Side-chain recognition between a minibinder and a SnoaL-like polyketide cyclase

The target was a SnoaL-like polyketide cyclase from Rhodococcus, possibly one domain of a larger protein. The site considered here comprised a helical face, a long loop and a segment near the C-terminus.

Target sequence: MDPTTGHASTLATVWDSVWNHGRLDTLDEHLSPQYIRHGRSGDQDATAMKDSVAAVRTAFPDLHLTMHDLIEDADRVALRWQGSGTHDRMFRGVPPTGRTVTVSGTTFVRFDRSAIAEEWVIWDDSDITRSLGVIALGQHPAL

Starting binder sequence: MLKFDTKKYELIDKKQVGGVIVYLYKHKRDKEEYPHAKRPDDKEKPVIIIVEDDKIVAIIFVDEDGEYKIIRA

A model of the two together, with the target as the first chain:
């Protein structure tokens, strides 16, 4: 009888390896070939997911993701997360600021057998730019 | 405190304006920072750094949609 590893434990291990240690090839071992990540800015395949992780880690070299409240039911896992880091390189057109940012969100994952097949990530994707203090010139709040 | 890492930016101009120094930068040609995906090339877009008393007090830049944005200390 094979040892049982829960989906929540697998997801936490993979996300830690990828986000906190930059081992992007871990995704090749754990993502379904049909993997899709749904976010407010649209859908990403595995290649786009790797590129997103690489971009964040380049801009925030001290990035640390903390995962909380992992809840597993059958082939589904939900979690709360918090990411923090220092903005040292250009990110989404914002030049480096040296500011520390913290953003929080939730993620829901569907497994297909042992593979991560589908991810829904829910966060305000402007949380990073808001945390950096980015304000529009010529589009101002009410005085 | 605001910091601006100039390693990826070329200084284009520097002017004293009253009590502040205004720096104009643009992004260097090298686009290899994101090797896995094509990213917008910002080399045509200015970054303006405003310095007072040797501290950055504002960063003015153009975002990915072409709109001017500001970050104040």
């Amino acid at each position: 009888m094979d040892p049982t590893t829960g989906h929540a434990s697998t997801l936490a291990t993979v996300w830690d390896s990828v986000w906190n240690h930059g081992r992007l090839d871990t995704l090749d071992e754990h993502l379904s070939p049909q993997y899709i990540r749904h976010g407010r800015s649209g859908d990403q395949d595995a290649t786009a997911m790797k590129d997103s992780v690489a971009a964040v880690r380049t801009a925030f070299p001290d990035l640390h993701l903390t995962m909380h409240d992992l809840i597993e039911d059958a082939d589904r896992v939900a979690l709360r997360w918090q990411g923090s880091g220092t903005h040292d390189r250009m990110f989404r057109g914002v030049p480096p600021t040296g500011r520390t940012v913290t953003v929080s969100g939730t993620t829901f994952v569907r497994f297909d057998r042992s593979a991560i097949a589908e991810e829904w990530v829910i966060w305000d994707d402007s949380d990073i730019t808001r945390s950096l203090g980015v304000i529009a010139l010529g589009q101002h709040p009410a005085l | 405190m605001l910091k601006f890492d100039t390693k990826k930016y070329e200084l284009i101009d520097k002017k004293q304006v009253g009590g502040v120094i205004v720096y104009l930068y643009k992004h260097k040609r090298d686009k290899e920072e994101y090797p896995h995906a094509k990213r917008p090339d910002d080399k045509e877009k200015p970054v303006i750094i405003i310095v007072e008393d040797d501290k950055i007090v504002a960063i003015i830049f153009v975002d990915e949609d072409g709109e001017y944005k500001i970050i104040r200390a």

All structures and binding effects were computed, and experiments might show something different. Each variant was built on the reference, the best design up to that point, and compared with it. The first reference was the 73-residue starting binder, which had no reliable placement on the target.

The variant combining Leu2Gln, Tyr68Ile and Ile70His scored below the reference. It made the binder's N-terminal loop more polar and altered two side chains on its fifth strand. Neither design docked convincingly, so contacts could not explain the difference.

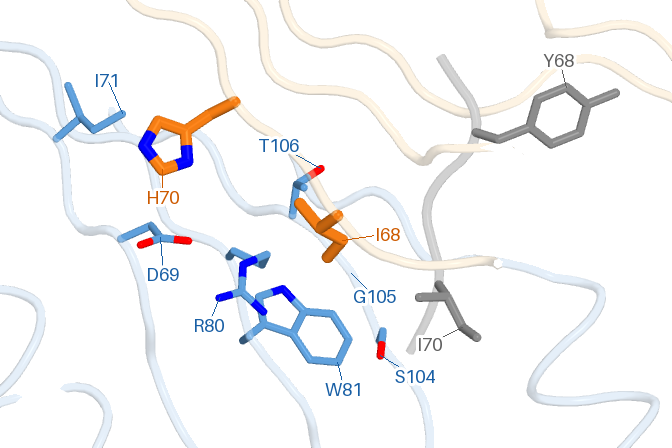
Tyr68Ile and Ile70His near target Ile71, Arg80 and Trp81, with the old binder laid onto the new pose, old side chains gray, new ones orange and target residues blue. Throughout, dashed lines are the polar contacts of just the one model drawn; some don't hold up in repeat predictions, and the text doesn't count them.

Tyr9Arg, Asp42Glu and Glu64Asn together also scored lower. A charge replaced an aromatic ring on the first strand, one loop acid was lengthened and another was neutralized. The binder's position remained uncertain.

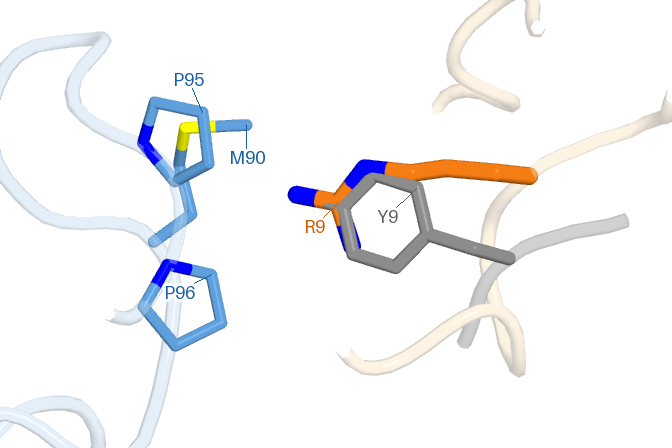
Tyr9Arg beside target Met90, Pro95 and Pro96.

With His27Tyr, Glu33Phe and Ala73Leu, the design fell below the reference. These changes added aromatic or greasy bulk to the second strand, a loop and the C-terminus, without producing a defined interface.

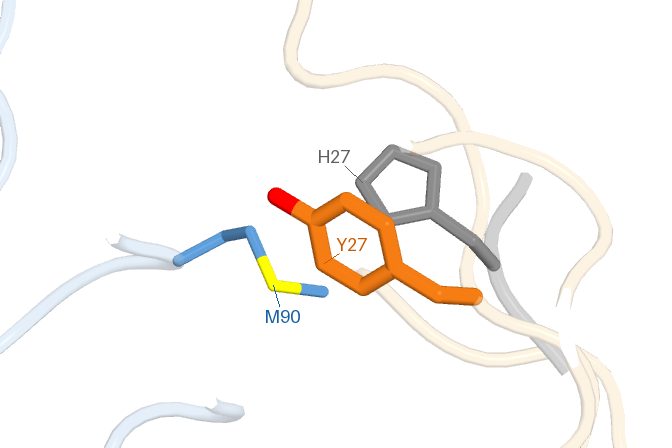
His27Tyr beside target Met90.

Glu33Ser, Ile60Asp and Glu67Asp likewise scored beneath it. Aspartate is generally a poor strand former and may have suited neither position 60 on the fourth strand nor 67 on the fifth, but there was no dependable complex in which to judge this.

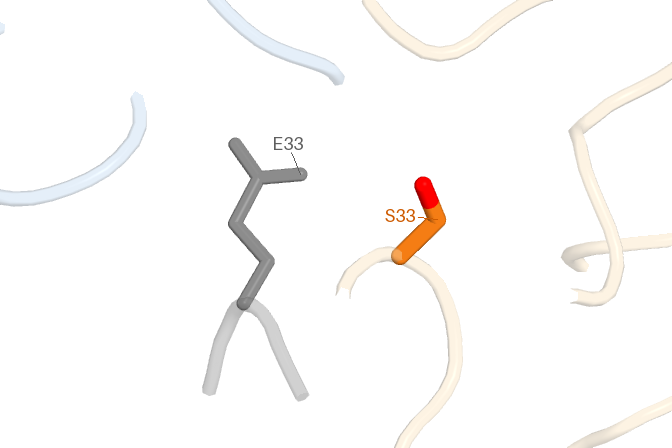
Glu33Ser, with the old binder laid onto the new pose and no target residue close enough to be drawn.

The single change Asp5Asn scored far above the reference and replaced it. The binder now took up a definite position, in which Asn5, in the N-terminal loop, hydrogen-bonded to both the side chain and the backbone of target Asp88 and lay against Pro96. An aspartate here would face a like charge and have no hydrogen to donate. The amide, almost identical in size, probably removed that repulsion while supplying a donor.

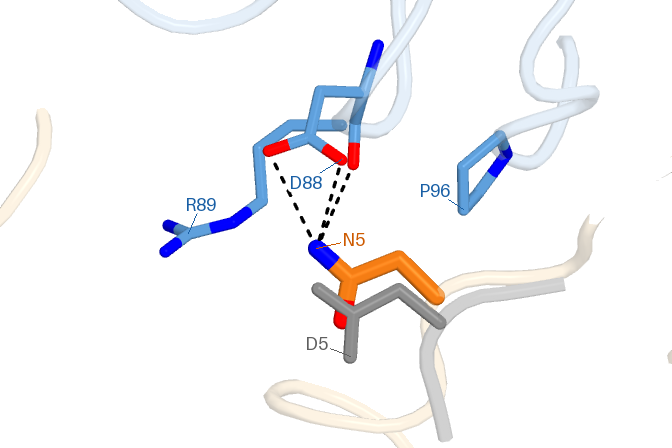
Asp5Asn among target Asp88, Arg89 and Pro96.

Lys69Val scored far below the new reference. Binder Lys69, on the fifth strand, had rested against target Val134, Ile135 and Ala136, and with valine the docking became unreliable. The long hydrocarbon stem of lysine can serve as a nonpolar surface, and a short, branched side chain probably could not cover the same stretch.

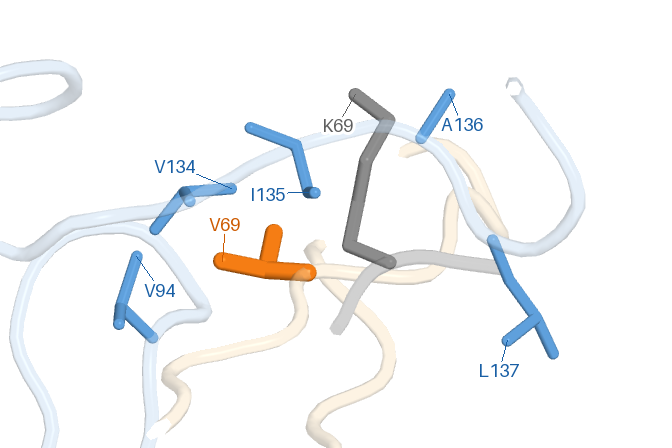
Lys69Val near target Val134 to Leu137, with the variant laid onto the earlier pose.

A variant carrying Ala37Leu, Ile59Pro and Ile71Leu came out far lower. In the reference, the loop backbone at Ala37 had hydrogen-bonded to target Asp51, Ile59 on the fourth strand had touched Thr97, and Ile71 on the fifth had covered Gly133 and Val134. No clear binding mode survived. Proline, which lacks a backbone NH and disrupts strands, was a plausible cause, although its effect was not isolated.

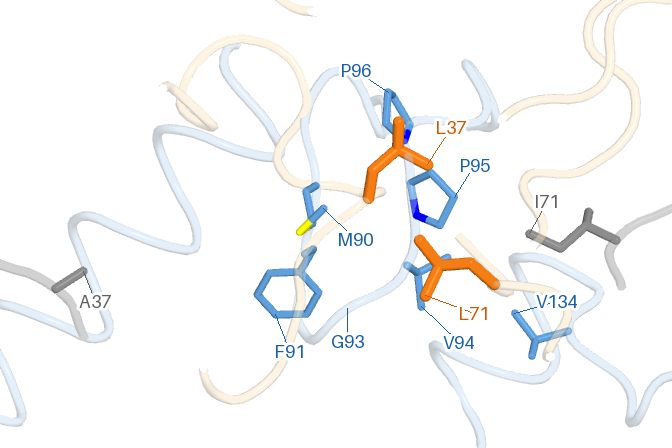
Ile71Leu and Ala37Leu, laid onto the earlier pose, with target Met90, Val94, Pro95 and Val134.

Tyr34Gln, Tyr68His and Ile70Ser scored far below the reference as a group. Tyr34, in a binder loop, had leaned on Ala55 of the target helix. Tyr68 and Ile70 had paired their backbones with target Leu137 and Ile135, as neighboring strands do in a sheet, while also packing against those residues. The variant lost its placement, perhaps because smaller, more polar side chains covered these nonpolar surfaces poorly.

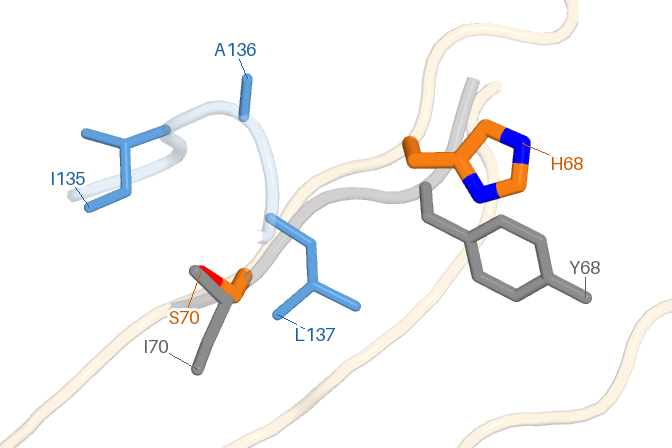
Tyr68His and Ile70Ser near target Ile135, Ala136 and Leu137, laid onto the earlier pose.

Phe4Tyr alone put the design far below the reference. The phenylalanine, in the N-terminal loop, had lain against target Pro95 and Pro96, whose rings make good partners for an aromatic face. One added hydroxyl was enough to leave the complex ill defined, suggesting that this position lacked either room or a hydrogen-bonding partner for it.

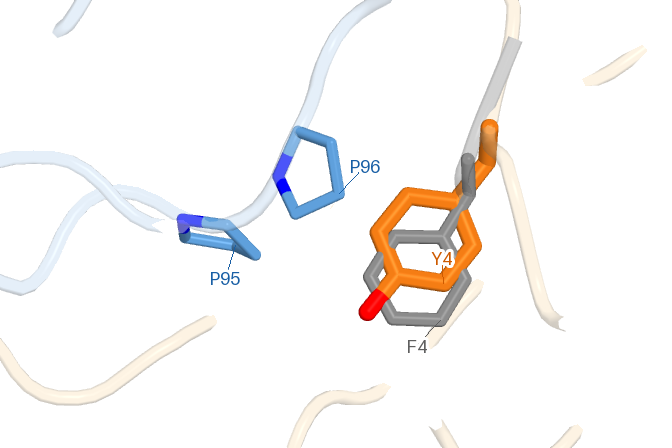
Phe4Tyr beside target Pro95 and Pro96.

Ile59Tyr also scored far lower. The isoleucine had met target Thr97 from the fourth strand, whereas the tyrosine variant could not be placed with confidence. A compact aliphatic side chain apparently fitted here better than a long aromatic one.

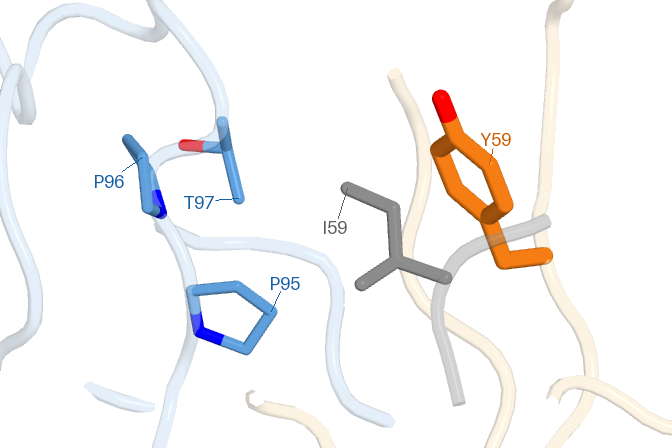
Ile59Tyr near target Pro95, Pro96 and Thr97.

The combination of Ile59Asn, Tyr68Phe and Ile70Trp scored far beneath the reference. It put a polar amide at the contact with target Thr97, removed a hydroxyl beside Leu137 and introduced a bulky indole where isoleucine had packed with Ile135 and Leu137. The docking was again uncertain. Lost packing at position 59 or crowding at 70 could have been responsible.

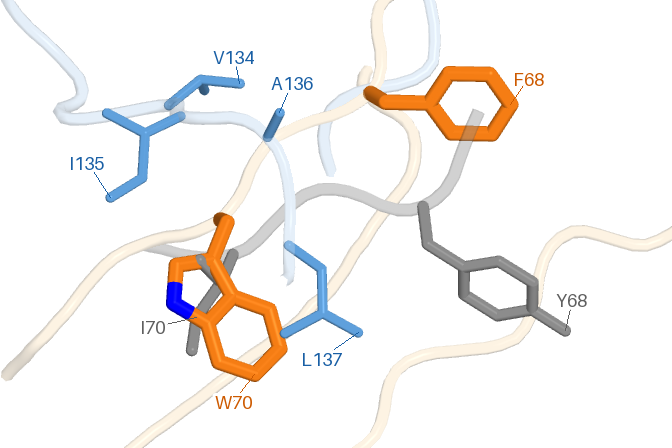
Tyr68Phe and Ile70Trp along target Val134 to Leu137, laid onto the earlier pose.

For Lys7Glu, Glu33Leu and Ile71Val, the score was far below that of the reference, and no trustworthy complex remained. Binder Lys7 had sat near the like charge of target Arg89, so an acid there looked chemically reasonable. However, the variant also removed the Glu33 side chain, which had formed a salt bridge with that arginine and touched Thr58, and shortened the side chain covering Gly133 and Val134. Any benefit at position 7 could have been masked.

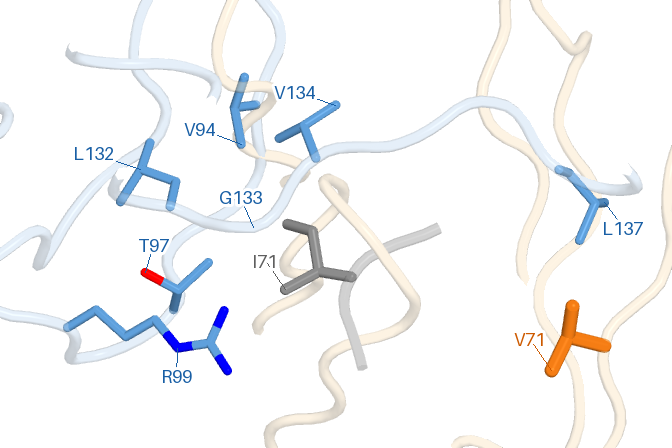
Ile71Val near target Leu132, Gly133 and Val134, laid onto the earlier pose.

Lys8Glu, Tyr68Lys and Arg72Glu together scored above the reference and were carried forward. Lys8, in the N-terminal loop, had pressed a positive charge against target Arg89, and glutamate turned that encounter into a salt bridge. Lys68 preserved the backbone pairing and packing with target Leu137, so a ring was not required there. Glu72 kept the backbone hydrogen bond to target Arg99 and added a hydrogen bond to His140, while binder Lys69 lost touch with Ala136. Better charge matching was a likely reason for the gain, though no change was tested alone.

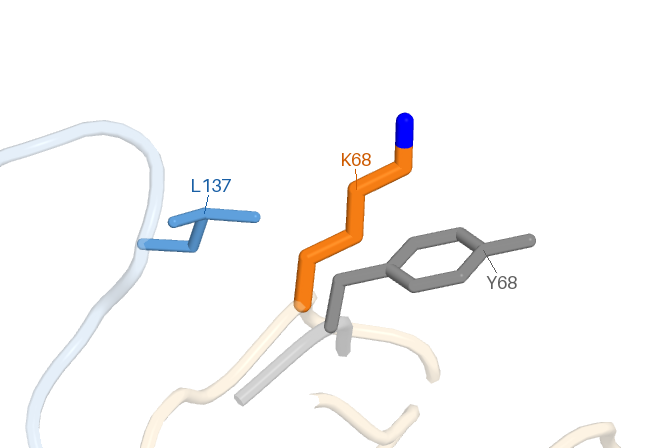
Tyr68Lys beside target Leu137.

Ala73Tyr scored far below this reference. The terminal alanine had only grazed target Arg99, whereas tyrosine packed against it and hydrogen-bonded to the backbone of Thr97. Elsewhere, binder Glu8 gained a bond to the target Met90 backbone and Tyr9 reached Pro95. Yet binder Leu2 lost its contacts with Thr97 and Arg99, and Lys3 lost its backbone pairing with Thr97. The large ring seemed to compete with the binder's own N-terminus for the same patch.

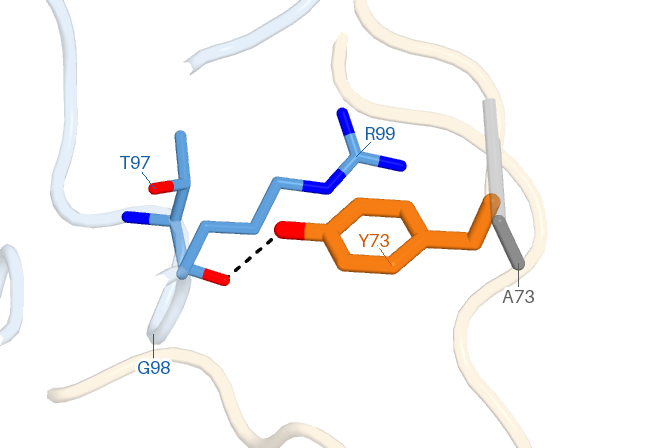
Ala73Tyr beside target Thr97, Gly98 and Arg99.

With Ala37Val, Asp42Leu and Lys69Phe, the design scored above the reference and took its place. Loop residues 37 and 42 had made no persistent contact in that reference. Now Val37 lay against target Asp51 and Ser52, and Leu42 against Met90 and Gly93. Phe69 spanned target Val134, Ile135 and Ala136, where lysine had by then reached only Val134. Binder Glu8, Tyr9 and Tyr34 gained contacts with Met90, Pro95 and Asp51 respectively, while Glu64 left target Arg92 and Gly93. Broader nonpolar packing plausibly explained the improvement, but credit belonged to the set.

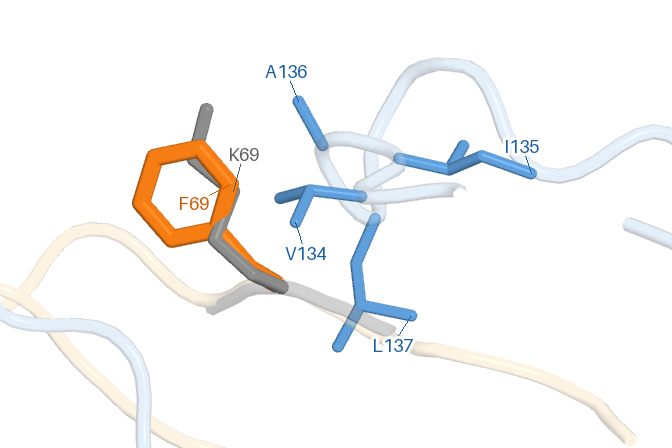
Lys69Phe along target Val134, Ile135, Ala136 and Leu137.

Asn5Asp, Leu42Asp and Glu72Arg, all returns to starting residues, scored far below the reference. Asp5 still touched target Pro96 but no longer bonded to or packed with Asp88. Asp42 gave up the contacts with Met90 and Gly93, while Arg72 retained the backbone bond to Arg99. Binder Lys7 was no longer close to target Arg89, but that relief did not compensate. The result agreed with the earlier evidence for an amide at position 5, although the other changes may have contributed.

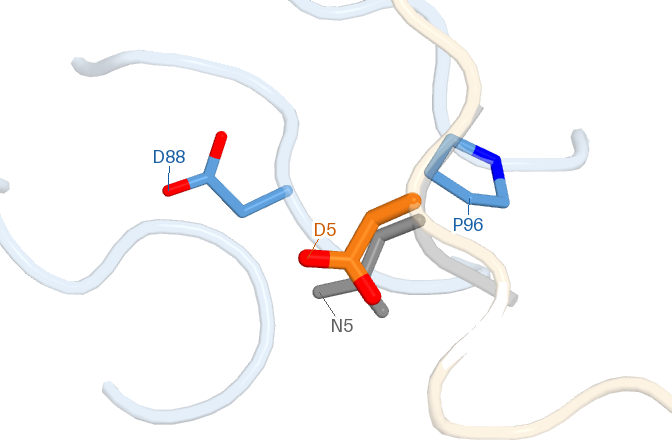
Asn5Asp beside target Asp88 and Pro96.

The variant with Pro40Glu, Leu42Tyr and Glu72Ala scored far lower as well. Pro40 had brushed target Arg92 and Gly93, and Leu42 had packed with Met90 and Gly93, but neither replacement held a lasting contact. Ala72 kept the backbone bond to Arg99. Also lost were the salt bridge from binder Glu8 to Arg89 and the packing of Leu2 on Thr97 and Tyr34 on Asp51, suggesting a disturbance that spread beyond the altered loop.

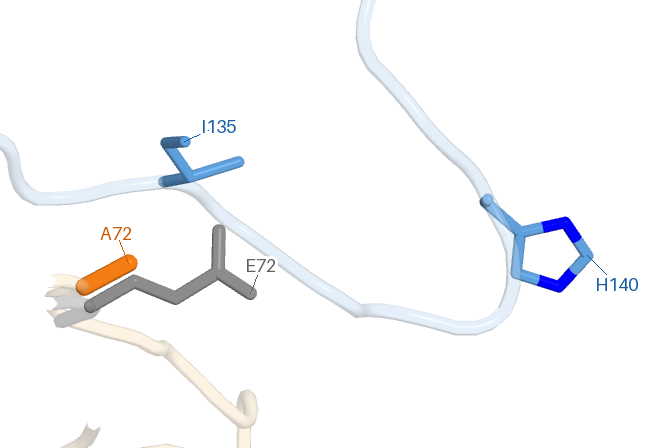
Glu72Ala near target Ile135 and His140.

Pro40Val by itself fell far below the reference. Valine lost the proline's light contact with target Arg92 and Gly93, which seemed too little to explain so large a drop. Binder Glu8 also lost its bond to the Met90 backbone, and Ile70 its packing with Ile135. Proline restricts the backbone, and it may have mattered mainly by holding this loop in shape.

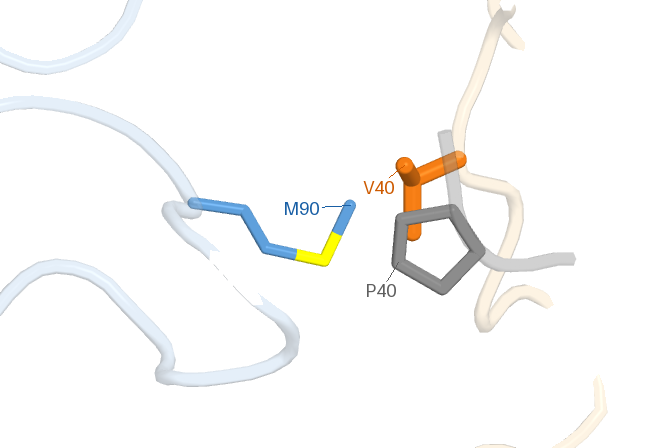
Pro40Val near target Met90, with the old binder laid onto the new pose.

The best design overall carried Asp5Asn, Lys8Glu, Ala37Val, Asp42Leu, Tyr68Lys, Lys69Phe and Arg72Glu. It scored far above the starting binder and had a confidently predicted interface.

Final binder sequence: MLKFNTKEYELIDKKQVGGVIVYLYKHKRDKEEYPHVKRPDLKEKPVIIIVEDDKIVAIIFVDEDGEKFIIEA

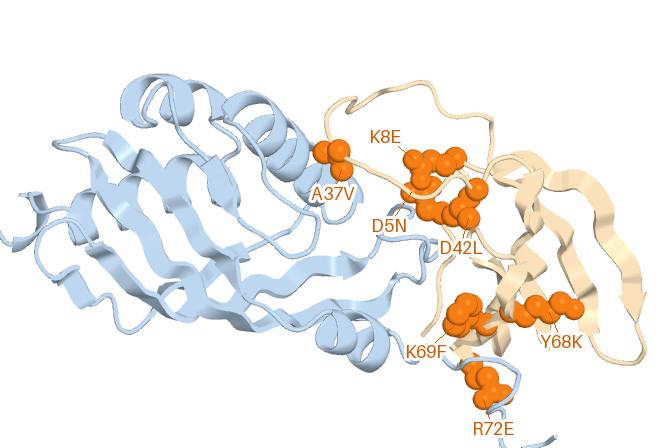
The whole final complex, with the target pale blue, the binder pale orange and side chains that differ from the start shown as orange spheres.

Against the target's long loop, the predictions favored a neutral hydrogen-bond donor at binder position 5, facing Asp88, and an acid at position 8, facing Arg89. The adjoining nonpolar surface suited Phe4 and Tyr9 against the target prolines, Leu42 against Met90, a compact Ile59 against Thr97, and Phe61 against Val94, Pro95 and Val134. The binder's Leu2 and the backbone of Lys3 held the stretch from target Thr97 to Arg99.

Along the target's C-terminal segment, the favored arrangement was backbone pairing from binder positions 68 and 70, supported by a long or aromatic side chain at 69 and isoleucines at 70 and 71. On the helix, binder Tyr34 and His36 supplied hydrogen bonds to Thr58 and Asp51, with Val37 packing alongside. The support for Asn5, Phe4, Ile59, Pro40 and a side chain larger than valine at 69 came from single changes, and the rest from grouped changes or modelled contacts. The predictions argued against like charges facing target Asp88 or Arg89, tyrosine at binder positions 4, 59 or 73, valine at 69, and replacement of Pro40.